Changes to a nanobody against a Streptomyces LuxR family regulatory protein

The target is a LuxR family regulatory protein from Streptomyces, possibly a single domain of it.

Target sequence: MRLVAEGDSLLFPAAVRRLAAGRGNESARRVLERAALTGREREVLRLMAGGLSNAEIAGRLVLGGETVKSHVSSVLAKLGARDRTQAVITAYESGFITPG

Starting nanobody, numbered sequentially along the chain: EVQLVESGGGVVQPGRSLRLSCAASGFPLSKSDMHWVRQAPGKGLEWIGYIDIDGFTMYNPSLKSLVTISRDDSTNTLYLQMNSLRAEDTAIYYCAKPDTDDVPPGDIGGFDYWGKGTLVTVSS

Folding the sequences together gives this model.
Amino acid sequence: MRLVAEGDSLLFPAAVRRLAAGRGNESARRVLERAALTGREREVLRLMAGGLSNAEIAGRLVLGGETVKSHVSSVLAKLGARDRTQAVITAYESGFITPG
Amino acid sequence: EVQLVESGGGVVQPGRSLRLSCAASGFPLSKSDMHWVRQAPGKGLEWIGYIDIDGFTMYNPSLKSLVTISRDDSTNTLYLQMNSLRAEDTAIYYCAKPDTDDVPPGDIGGFDYWGKGTLVTVSS
Repeated sequence: MRLVAEGDSLLFPAAVRRLAAGRGNESARRVLERAALTGREREVLRLMAGGLSNAEIAGRLVLGGETVKSHVSSVLAKLGARDRTQAVITAYESGFITPG
Repeated sequence: EVQLVESGGGVVQPGRSLRLSCAASGFPLSKSDMHWVRQAPGKGLEWIGYIDIDGFTMYNPSLKSLVTISRDDSTNTLYLQMNSLRAEDTAIYYCAKPDTDDVPPGDIGGFDYWGKGTLVTVSS
């Protein structure tokens, strides 16, 4: 829930503050370092952070839907993220994704 | 054909800095993850870090305060900047790359192309 219950299309307040600060923090960078994501997994994470659905990622990378699902699951597991939102937050906080 | 040629090694005093180069040919550096690996005398291979196609860098946590990886796409050259060198940093330094994008960064056994290395000796 947002600060005023405006719906769920916005980032949580803490995540917004960290994204506004830029490169994130050392803890998030350490999580990304330990995850040892492959090149394909990093590519999937970038598209997740861009807001693409699994179907859109599958289309973009010319992959099967089950293959994308497997990559997303692996990214979540390696980052220790409970869901997609947490993985995206980690991507920004670690500096992997730089707001442009 | 893919070729990787390291240079810039030599004898340096402790506490000094050194920049190694890896000249790449046969492919654009901007289209591949690129890694640095080292091997100290009598030791196994140690992964140093990588730079990916988007310019993101990641380092072995035990070395991250020592090293910086960069590249120059216009000269197709990869760099390893090393600072505050210690005797234990004496090693042969290699640049390497996997053939595919599904190799984890620290999985050295998955790297398909290697240079022949450049020796760095940190000695008084």

All structures and binding outcomes here are predicted by computer, and none is measured.

1. Phe56Trp/Met58Gln changes two residues in the binder's CDR2. Phe56 lies against target Arg29, Leu32 and Phe96, and Met58 against target Leu32 and Glu33. The pair is computed to be strongly favorable, and both changes carry forward into the best design so far. Trp56 keeps the phenylalanine's partners and also reaches target Gly95. Gln58 leaves Leu32 but stays against Glu33 and hydrogen bonds to its backbone. In the binder's framework, Lys64 gains a salt bridge with Glu33, though it also comes near the like charge of Arg29. The broader ring and the new polar contacts may all help, and this step cannot divide the credit.

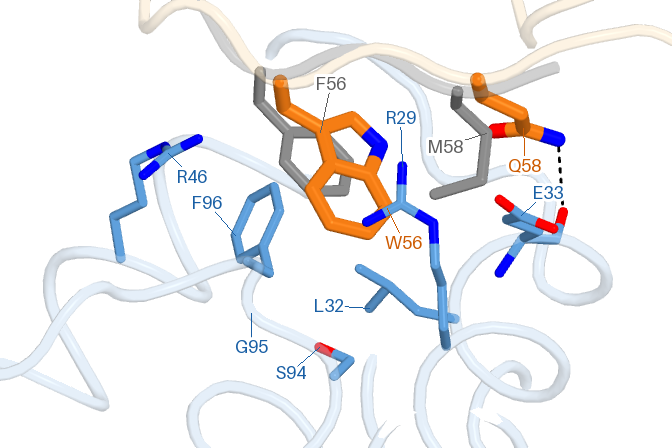
Phe56Trp/Met58Gln, with old side chains in gray, new ones in orange and target residues, including Arg29, Leu32, Glu33, Gly95 and Phe96, in blue. The close-ups each come from a single predicted structure, whose polar contacts are dashed; a bond that most other predictions lack is treated as absent in the text.

2. Thr57Trp/Gln58Arg puts larger side chains on adjacent CDR2 positions. Thr57 makes a backbone hydrogen bond to target Arg29, and Gln58 bonds to the backbone of target Glu33. The result is computed to be highly unfavorable, and neither change is kept. The variant cannot be placed reliably on the target, so its contacts are unknown. Arginine might seem a natural partner for Glu33, but the added bulk could disturb a stretch that relies on close backbone contact.

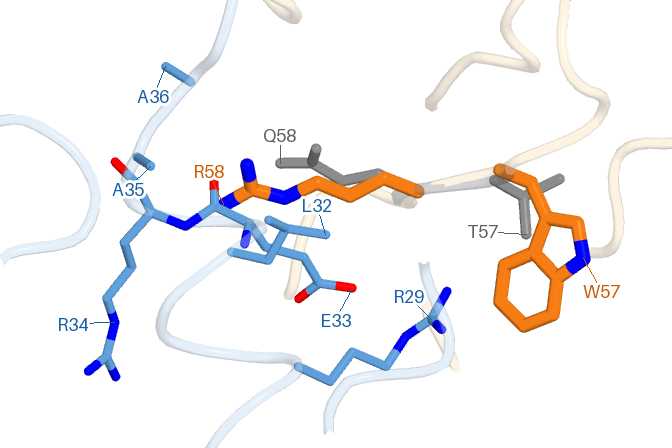
Thr57Trp/Gln58Arg, overlaid on the earlier design's pose, near target Arg29, Leu32 and Glu33.

3. Pro105Ile replaces a CDR3 proline that rests on target Ala36. Against the best design so far, this is computed to be very unfavorable, so proline stays. Ile105 still meets Ala36 and also reaches target Arg42, so the contacts alone do not explain the loss. Proline restricts the backbone, and it may hold the loop in a shape that isoleucine supports less well.

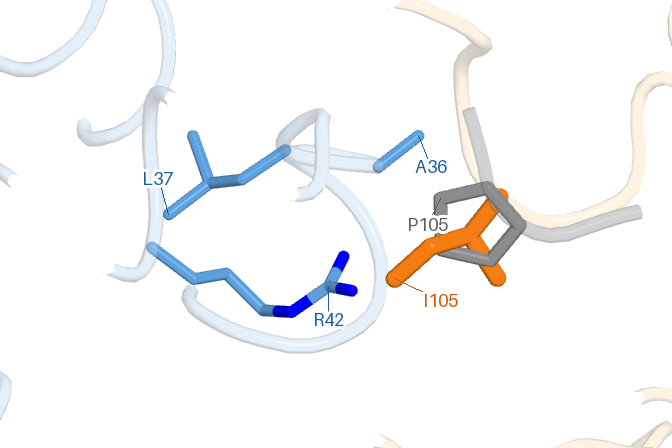
Pro105Ile beside target Ala36, Leu37 and Arg42.

4. Asp52Tyr exchanges a CDR2 carboxylate, salt bridged to target Arg42 and Arg46, for an aromatic ring. The change is computed to be strongly unfavorable and is dropped. Tyr52 lies against target Arg42 and Phe96, and the salt bridges are gone. The new packing probably cannot make up for a negative charge beside these arginines.

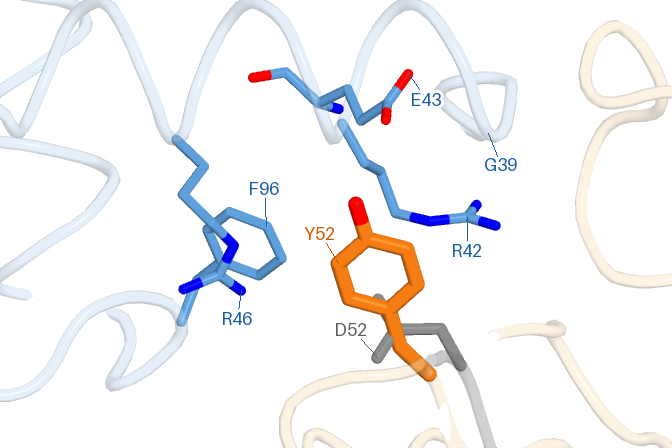
Asp52Tyr with target Arg42, Glu43, Arg46 and Phe96.

5. Val103Asn/Pro104Leu alters CDR3, where Val103 only grazes target Thr38 and Gly39 and Pro104 sits against Thr38. Together they are computed to be very unfavorable, and the best design so far stands. No dependable binding arrangement emerges. Losing the proline may loosen the loop, and asparagine prefers different backbone shapes from valine, so either change could be responsible.

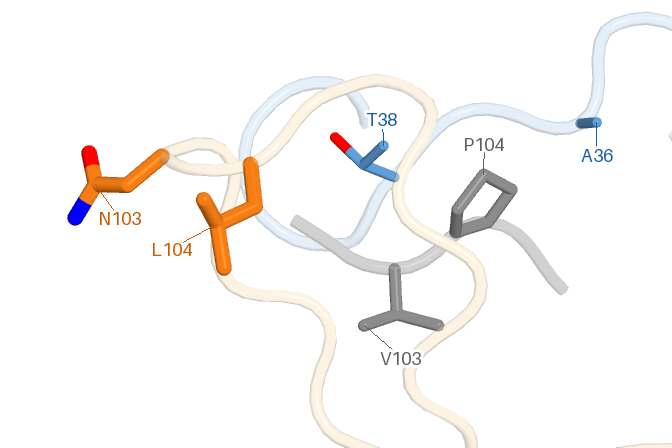
Val103Asn/Pro104Leu, superimposed on the earlier design's pose, with target Ala36 and Thr38.

6. Tyr50Gln/Gln58His changes both ends of the binder's CDR2 contact stretch. Tyr50 lies against target Arg42 and hydrogen bonds to it, while Gln58 bonds to the backbone of target Glu33. This step is computed to be highly unfavorable and is set aside. Gln50 hardly reaches Arg42, and His58 touches Glu33 without the hydrogen bond. Each position gives up a directional contact, and both losses plausibly matter.

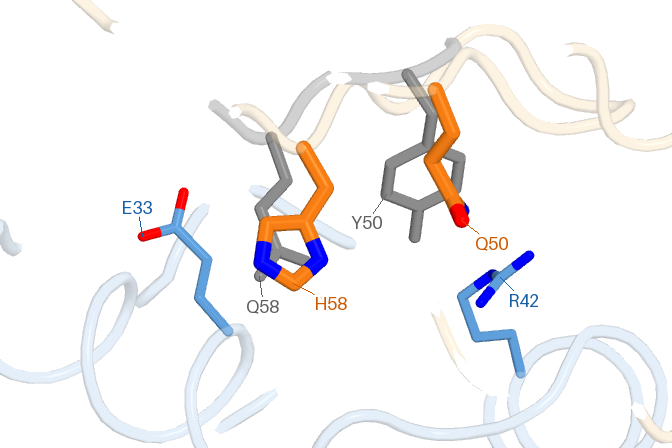
Tyr50Gln/Gln58His alongside target Glu33 and Arg42.

7. Gln58Asn/Asp102Asn shortens the binder side chain that bonds to target Glu33 and neutralizes a CDR3 aspartate in faint contact with target Thr38. The combination is computed to be strongly unfavorable, and both are discarded. The predicted complex is too uncertain to read. Asparagine may be too short to reach the Glu33 backbone, or Asp102 may matter through its charge or its effect on loop shape.

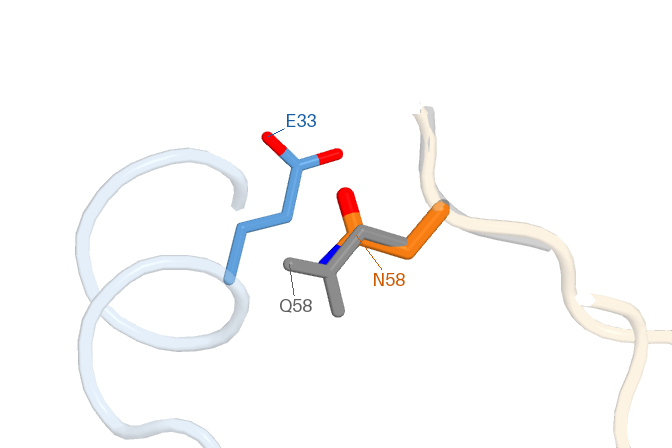
Gln58Asn, placed on the earlier design's pose, next to target Glu33.

8. In Asp54Gln/Trp56Leu, the outgoing aspartate lies against target Arg46 and forms a salt bridge with it, and the tryptophan covers target Arg29, Leu32, Gly95 and Phe96. The variant is computed to be very unfavorable and goes no further. Its position on the target is unresolved. Leucine is hydrophobic but lacks the broad, flat face of tryptophan, which is a plausible cost, though the share due to Gln54 is unknown.

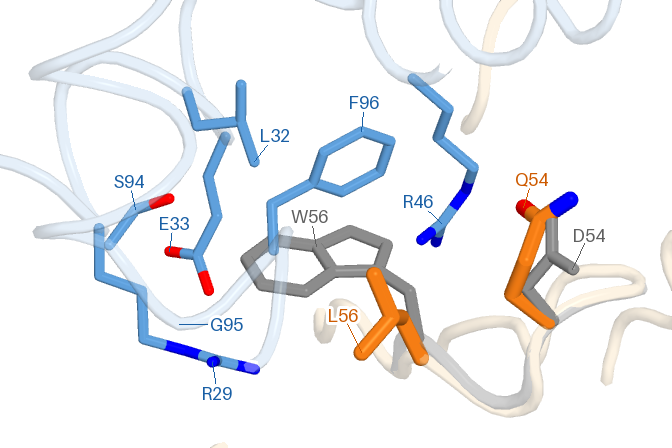
Asp54Gln/Trp56Leu, overlaid on the earlier design's pose, among target Arg29, Leu32, Arg46, Gly95 and Phe96.

9. Trp56Phe/Val103Thr restores the starting ring over the target patch around Leu32 and Phe96, and adds a hydroxyl where Val103 brushes target Thr38 and Gly39. These changes are computed to be highly unfavorable, so Trp56 and Val103 remain. There is no trustworthy structure to explain why. Both substitutions look conservative, but the smaller ring may cover less of the patch, and threonine makes a nonpolar loop position polar.

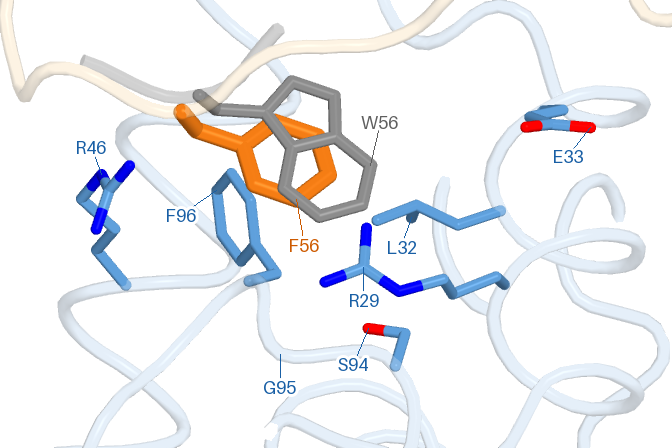
Trp56Phe with target Arg29, Leu32, Gly95 and Phe96.

10. Tyr50Gln/Asp52Gln replaces binder residues that converge on target Arg42. Tyr50 offers it packing and a hydrogen bond, and Asp52 pairs with its charge and that of target Arg46. The double change is computed to be strongly unfavorable and is not adopted. The prediction settles on no clear docking. Removing a ring and a carboxylate together probably leaves Arg42 poorly held.

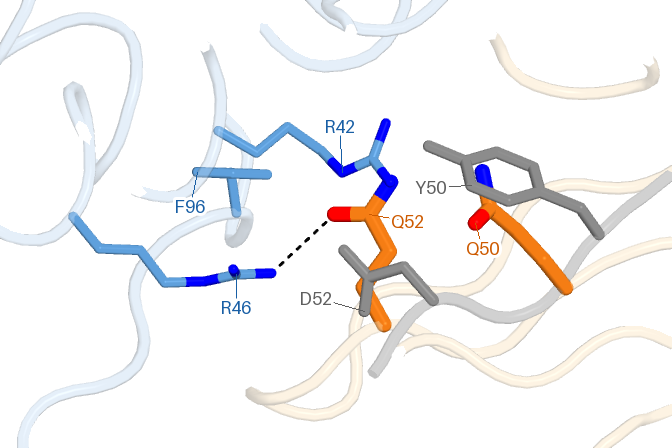
Tyr50Gln/Asp52Gln near target Arg42, Arg46 and Phe96.

11. Asp54Tyr/Trp56Phe puts a ring in place of the aspartate paired with target Arg46 and shrinks the ring spanning target Arg29, Leu32, Gly95 and Phe96. This is computed to be unfavorable, leaving the best design so far as it is. Tyr54 lies against target Glu43 and Arg46 and hydrogen bonds to Glu43. Phe56 touches only Leu32 and Phe96, and the hydrogen bonds from binder Thr57 to Arg29 and from binder Gln58 to target Glu33 disappear. The losses along positions 56 to 58 may outweigh whatever the tyrosine offers.

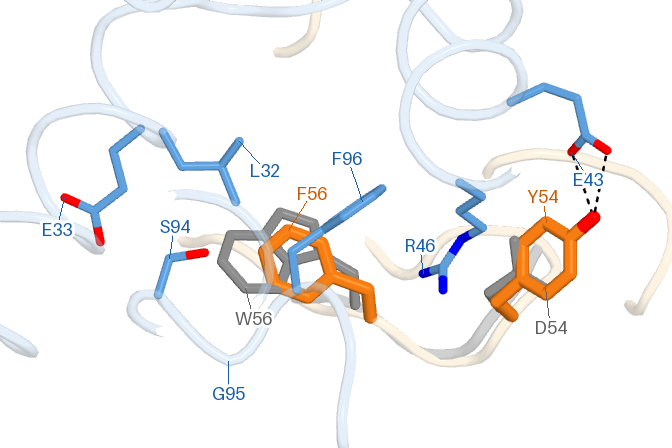
Asp54Tyr/Trp56Phe with target Leu32, Glu43, Arg46 and Phe96.

12. Tyr50Asp introduces a negative charge where the binder's tyrosine leans on target Arg42 and hydrogen bonds to it. The swap is computed to be very unfavorable, and tyrosine is retained. The model yields no reliable placement. Although aspartate complements arginine in charge, it is much shorter than tyrosine, which suggests that this position needs reach and packing surface.

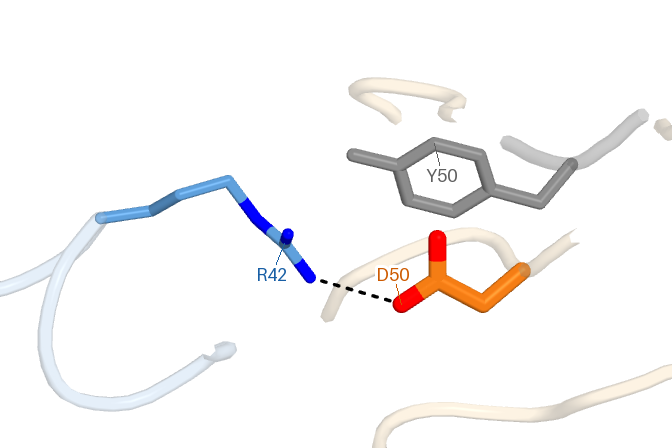
Tyr50Asp beside target Arg42.

13. Trp56Ser leaves a small polar side chain where the indole meets target Arg29, Leu32, Gly95 and Phe96. It is computed to be highly unfavorable and is rejected. The variant's contacts cannot be assigned with any confidence. As a single change, it does show that the prediction depends on residue 56, most likely because serine cannot cover this largely nonpolar surface.

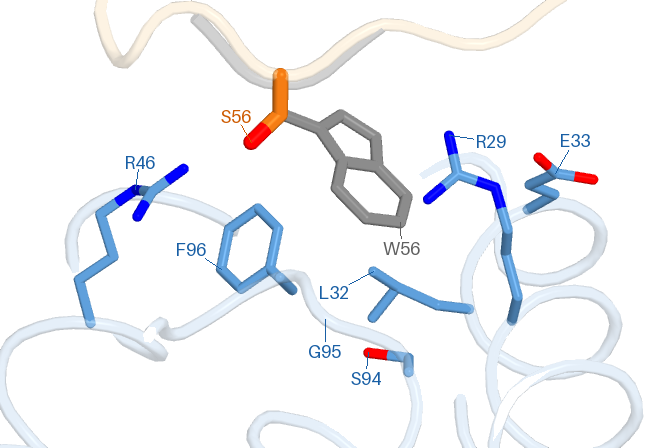
Trp56Ser, superimposed on the earlier design's pose, with target Arg29, Leu32, Gly95 and Phe96.

14. Val103Ile adds one carbon to a CDR3 residue at the fringe of target Thr38 and Gly39. The addition is computed to be unfavorable, so valine stays. Ile103 makes the same marginal contacts, which leaves the result unexplained by the interface. An effect within the binder's own loop is possible.

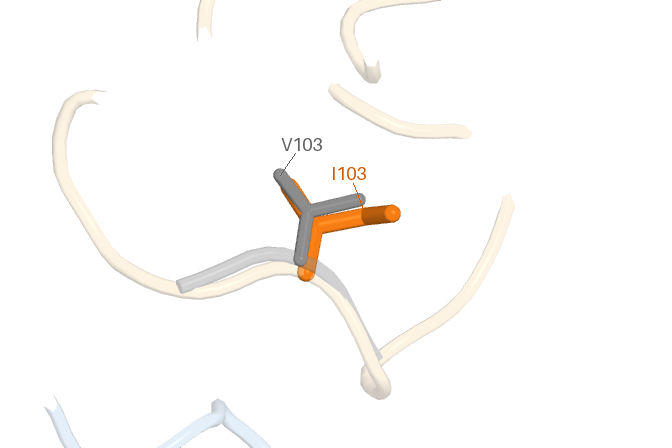
Val103Ile, with no target residue near enough to be drawn.

15. Asp52Gln substitutes a longer, neutral amide for the binder carboxylate that bridges target Arg42 and Arg46. The substitution is computed to be strongly unfavorable, and Asp52 is kept. Gln52 hydrogen bonds to both arginines and touches target Phe96. Taken with Asp52Tyr, this suggests that neither hydrogen bonding nor extra packing replaces the negative charge here.

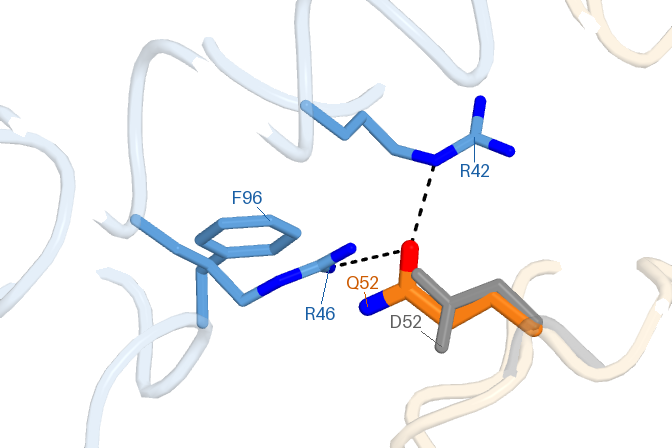
Asp52Gln among target Arg42, Arg46 and Phe96.

16. Asp54Trp places a large aromatic side chain where the binder's aspartate rests on target Arg46 and pairs with its charge. The change is computed to be favorable and joins Trp56 and Gln58 in the best design so far. Trp54 spreads across target Arg42, Glu43 and Arg46. The salt bridge from position 54 is gone, and binder Asp52 also loses its bridge to Arg46 while keeping the one to Arg42. Long charged side chains offer considerable surface to a flat ring, and that packing seems worth more than the charge pairing with Arg46. Removing a negative charge near Glu43 may help too.

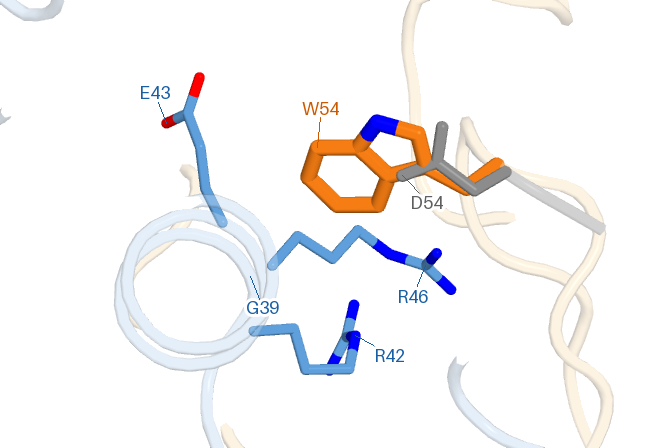
Asp54Trp with target Gly39, Arg42, Glu43 and Arg46.

17. Asp33Glu/Tyr50Gln lengthens the CDR1 acid that forms a salt bridge with target Arg42 and replaces the tyrosine bonded to the same arginine. Relative to the best design so far, the pair is computed to be unfavorable, and it is not carried on. Glu33 of the binder preserves the salt bridge, but Gln50 makes only glancing contact with Arg42, and binder Trp54 no longer lies against that residue. Looser packing around Arg42 is a likely cause, although neither change is tested alone.

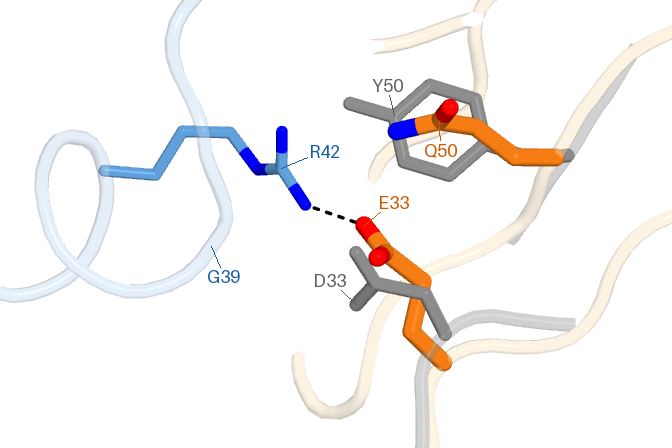
Asp33Glu/Tyr50Gln near target Gly39 and Arg42.

18. Trp54Asp/Gln58Met returns two binder positions to their starting residues. Trp54 covers target Arg42, Glu43 and Arg46, and Gln58 bonds to the backbone of target Glu33. The reversal is computed to be very unfavorable and is dropped. Binder Asp54 and Asp52 regain their salt bridges with Arg46, and Met58 touches target Leu32 and Glu33 without a hydrogen bond. Step 16 already favors tryptophan at position 54, and the larger effect here hints that Gln58 contributes as well.

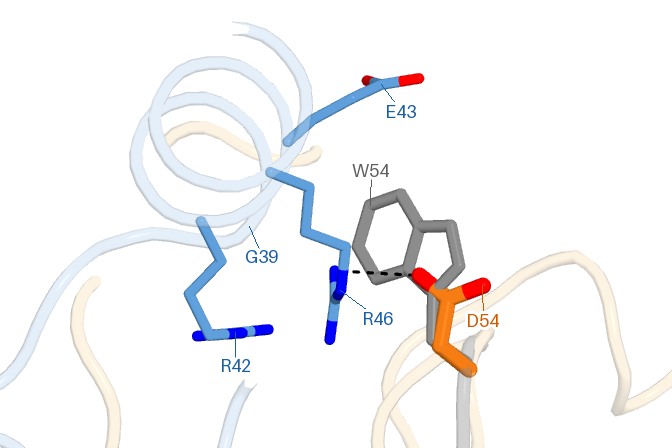
Trp54Asp alongside target Gly39, Arg42, Glu43 and Arg46.

19. Trp56Thr/Pro104Phe removes the CDR2 ring lying over target Arg29, Leu32, Gly95 and Phe96, and adds an aromatic ring in CDR3 where proline meets target Thr38. The outcome is computed to be strongly unfavorable, and neither change is retained. No credible complex is predicted. A cost from Thr56 would agree with Trp56Ser, and losing the proline may add to it.

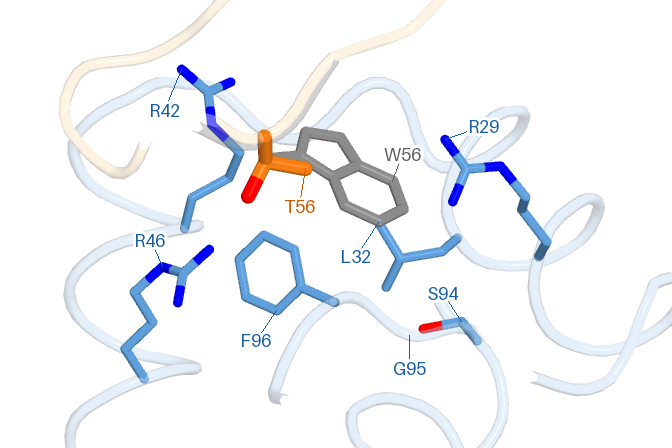
Trp56Thr, placed on the earlier design's pose, with target Arg29, Leu32, Gly95 and Phe96.

The best design overall is the one from step 16, which carries Asp54Trp/Phe56Trp/Met58Gln. Its binding is computed to be far more favorable than that of the starting nanobody, and its interface is predicted with confidence.

Final sequence: EVQLVESGGGVVQPGRSLRLSCAASGFPLSKSDMHWVRQAPGKGLEWIGYIDIWGWTQYNPSLKSLVTISRDDSTNTLYLQMNSLRAEDTAIYYCAKPDTDDVPPGDIGGFDYWGKGTLVTVSS

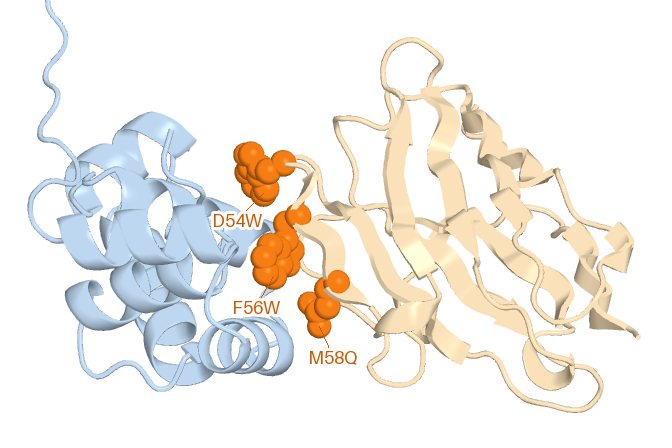
The whole final complex, with the target in pale blue, the binder in pale orange and the side chains that differ from the start as orange spheres.

The predictions favor a binder that surrounds target Arg42 with both acids and aromatic rings. Binder Asp33 and Asp52 supply the salt bridges, Tyr50 adds packing and a hydrogen bond, and Trp54 extends the cover to target Glu43 and Arg46. The need for charge depends on the position: neutral replacements fare poorly at 52, whereas tyrosine at 50 and tryptophan at 54 each do better than aspartate.

On the neighboring target patch of Arg29, Leu32, Gly95 and Phe96, the predictions favor a broad aromatic side chain at binder position 56, with tryptophan in the best designs. Beside it, Thr57 makes a backbone hydrogen bond to target Arg29, and Gln58 provides an amide long enough to reach the backbone of target Glu33. In CDR3, Asp101, which is never varied, bonds to the backbone of target Gly39 and Arg40 and forms a salt bridge with Arg40, while Pro104 and Pro105 rest on target Thr38 and Ala36.

The predictions argue against neutralizing Asp52, shrinking Tyr50 or Trp56, and putting isoleucine at 103 or 105. Replacements for Thr57, Gln58 and Pro104 also fare poorly, though that evidence comes only from paired changes.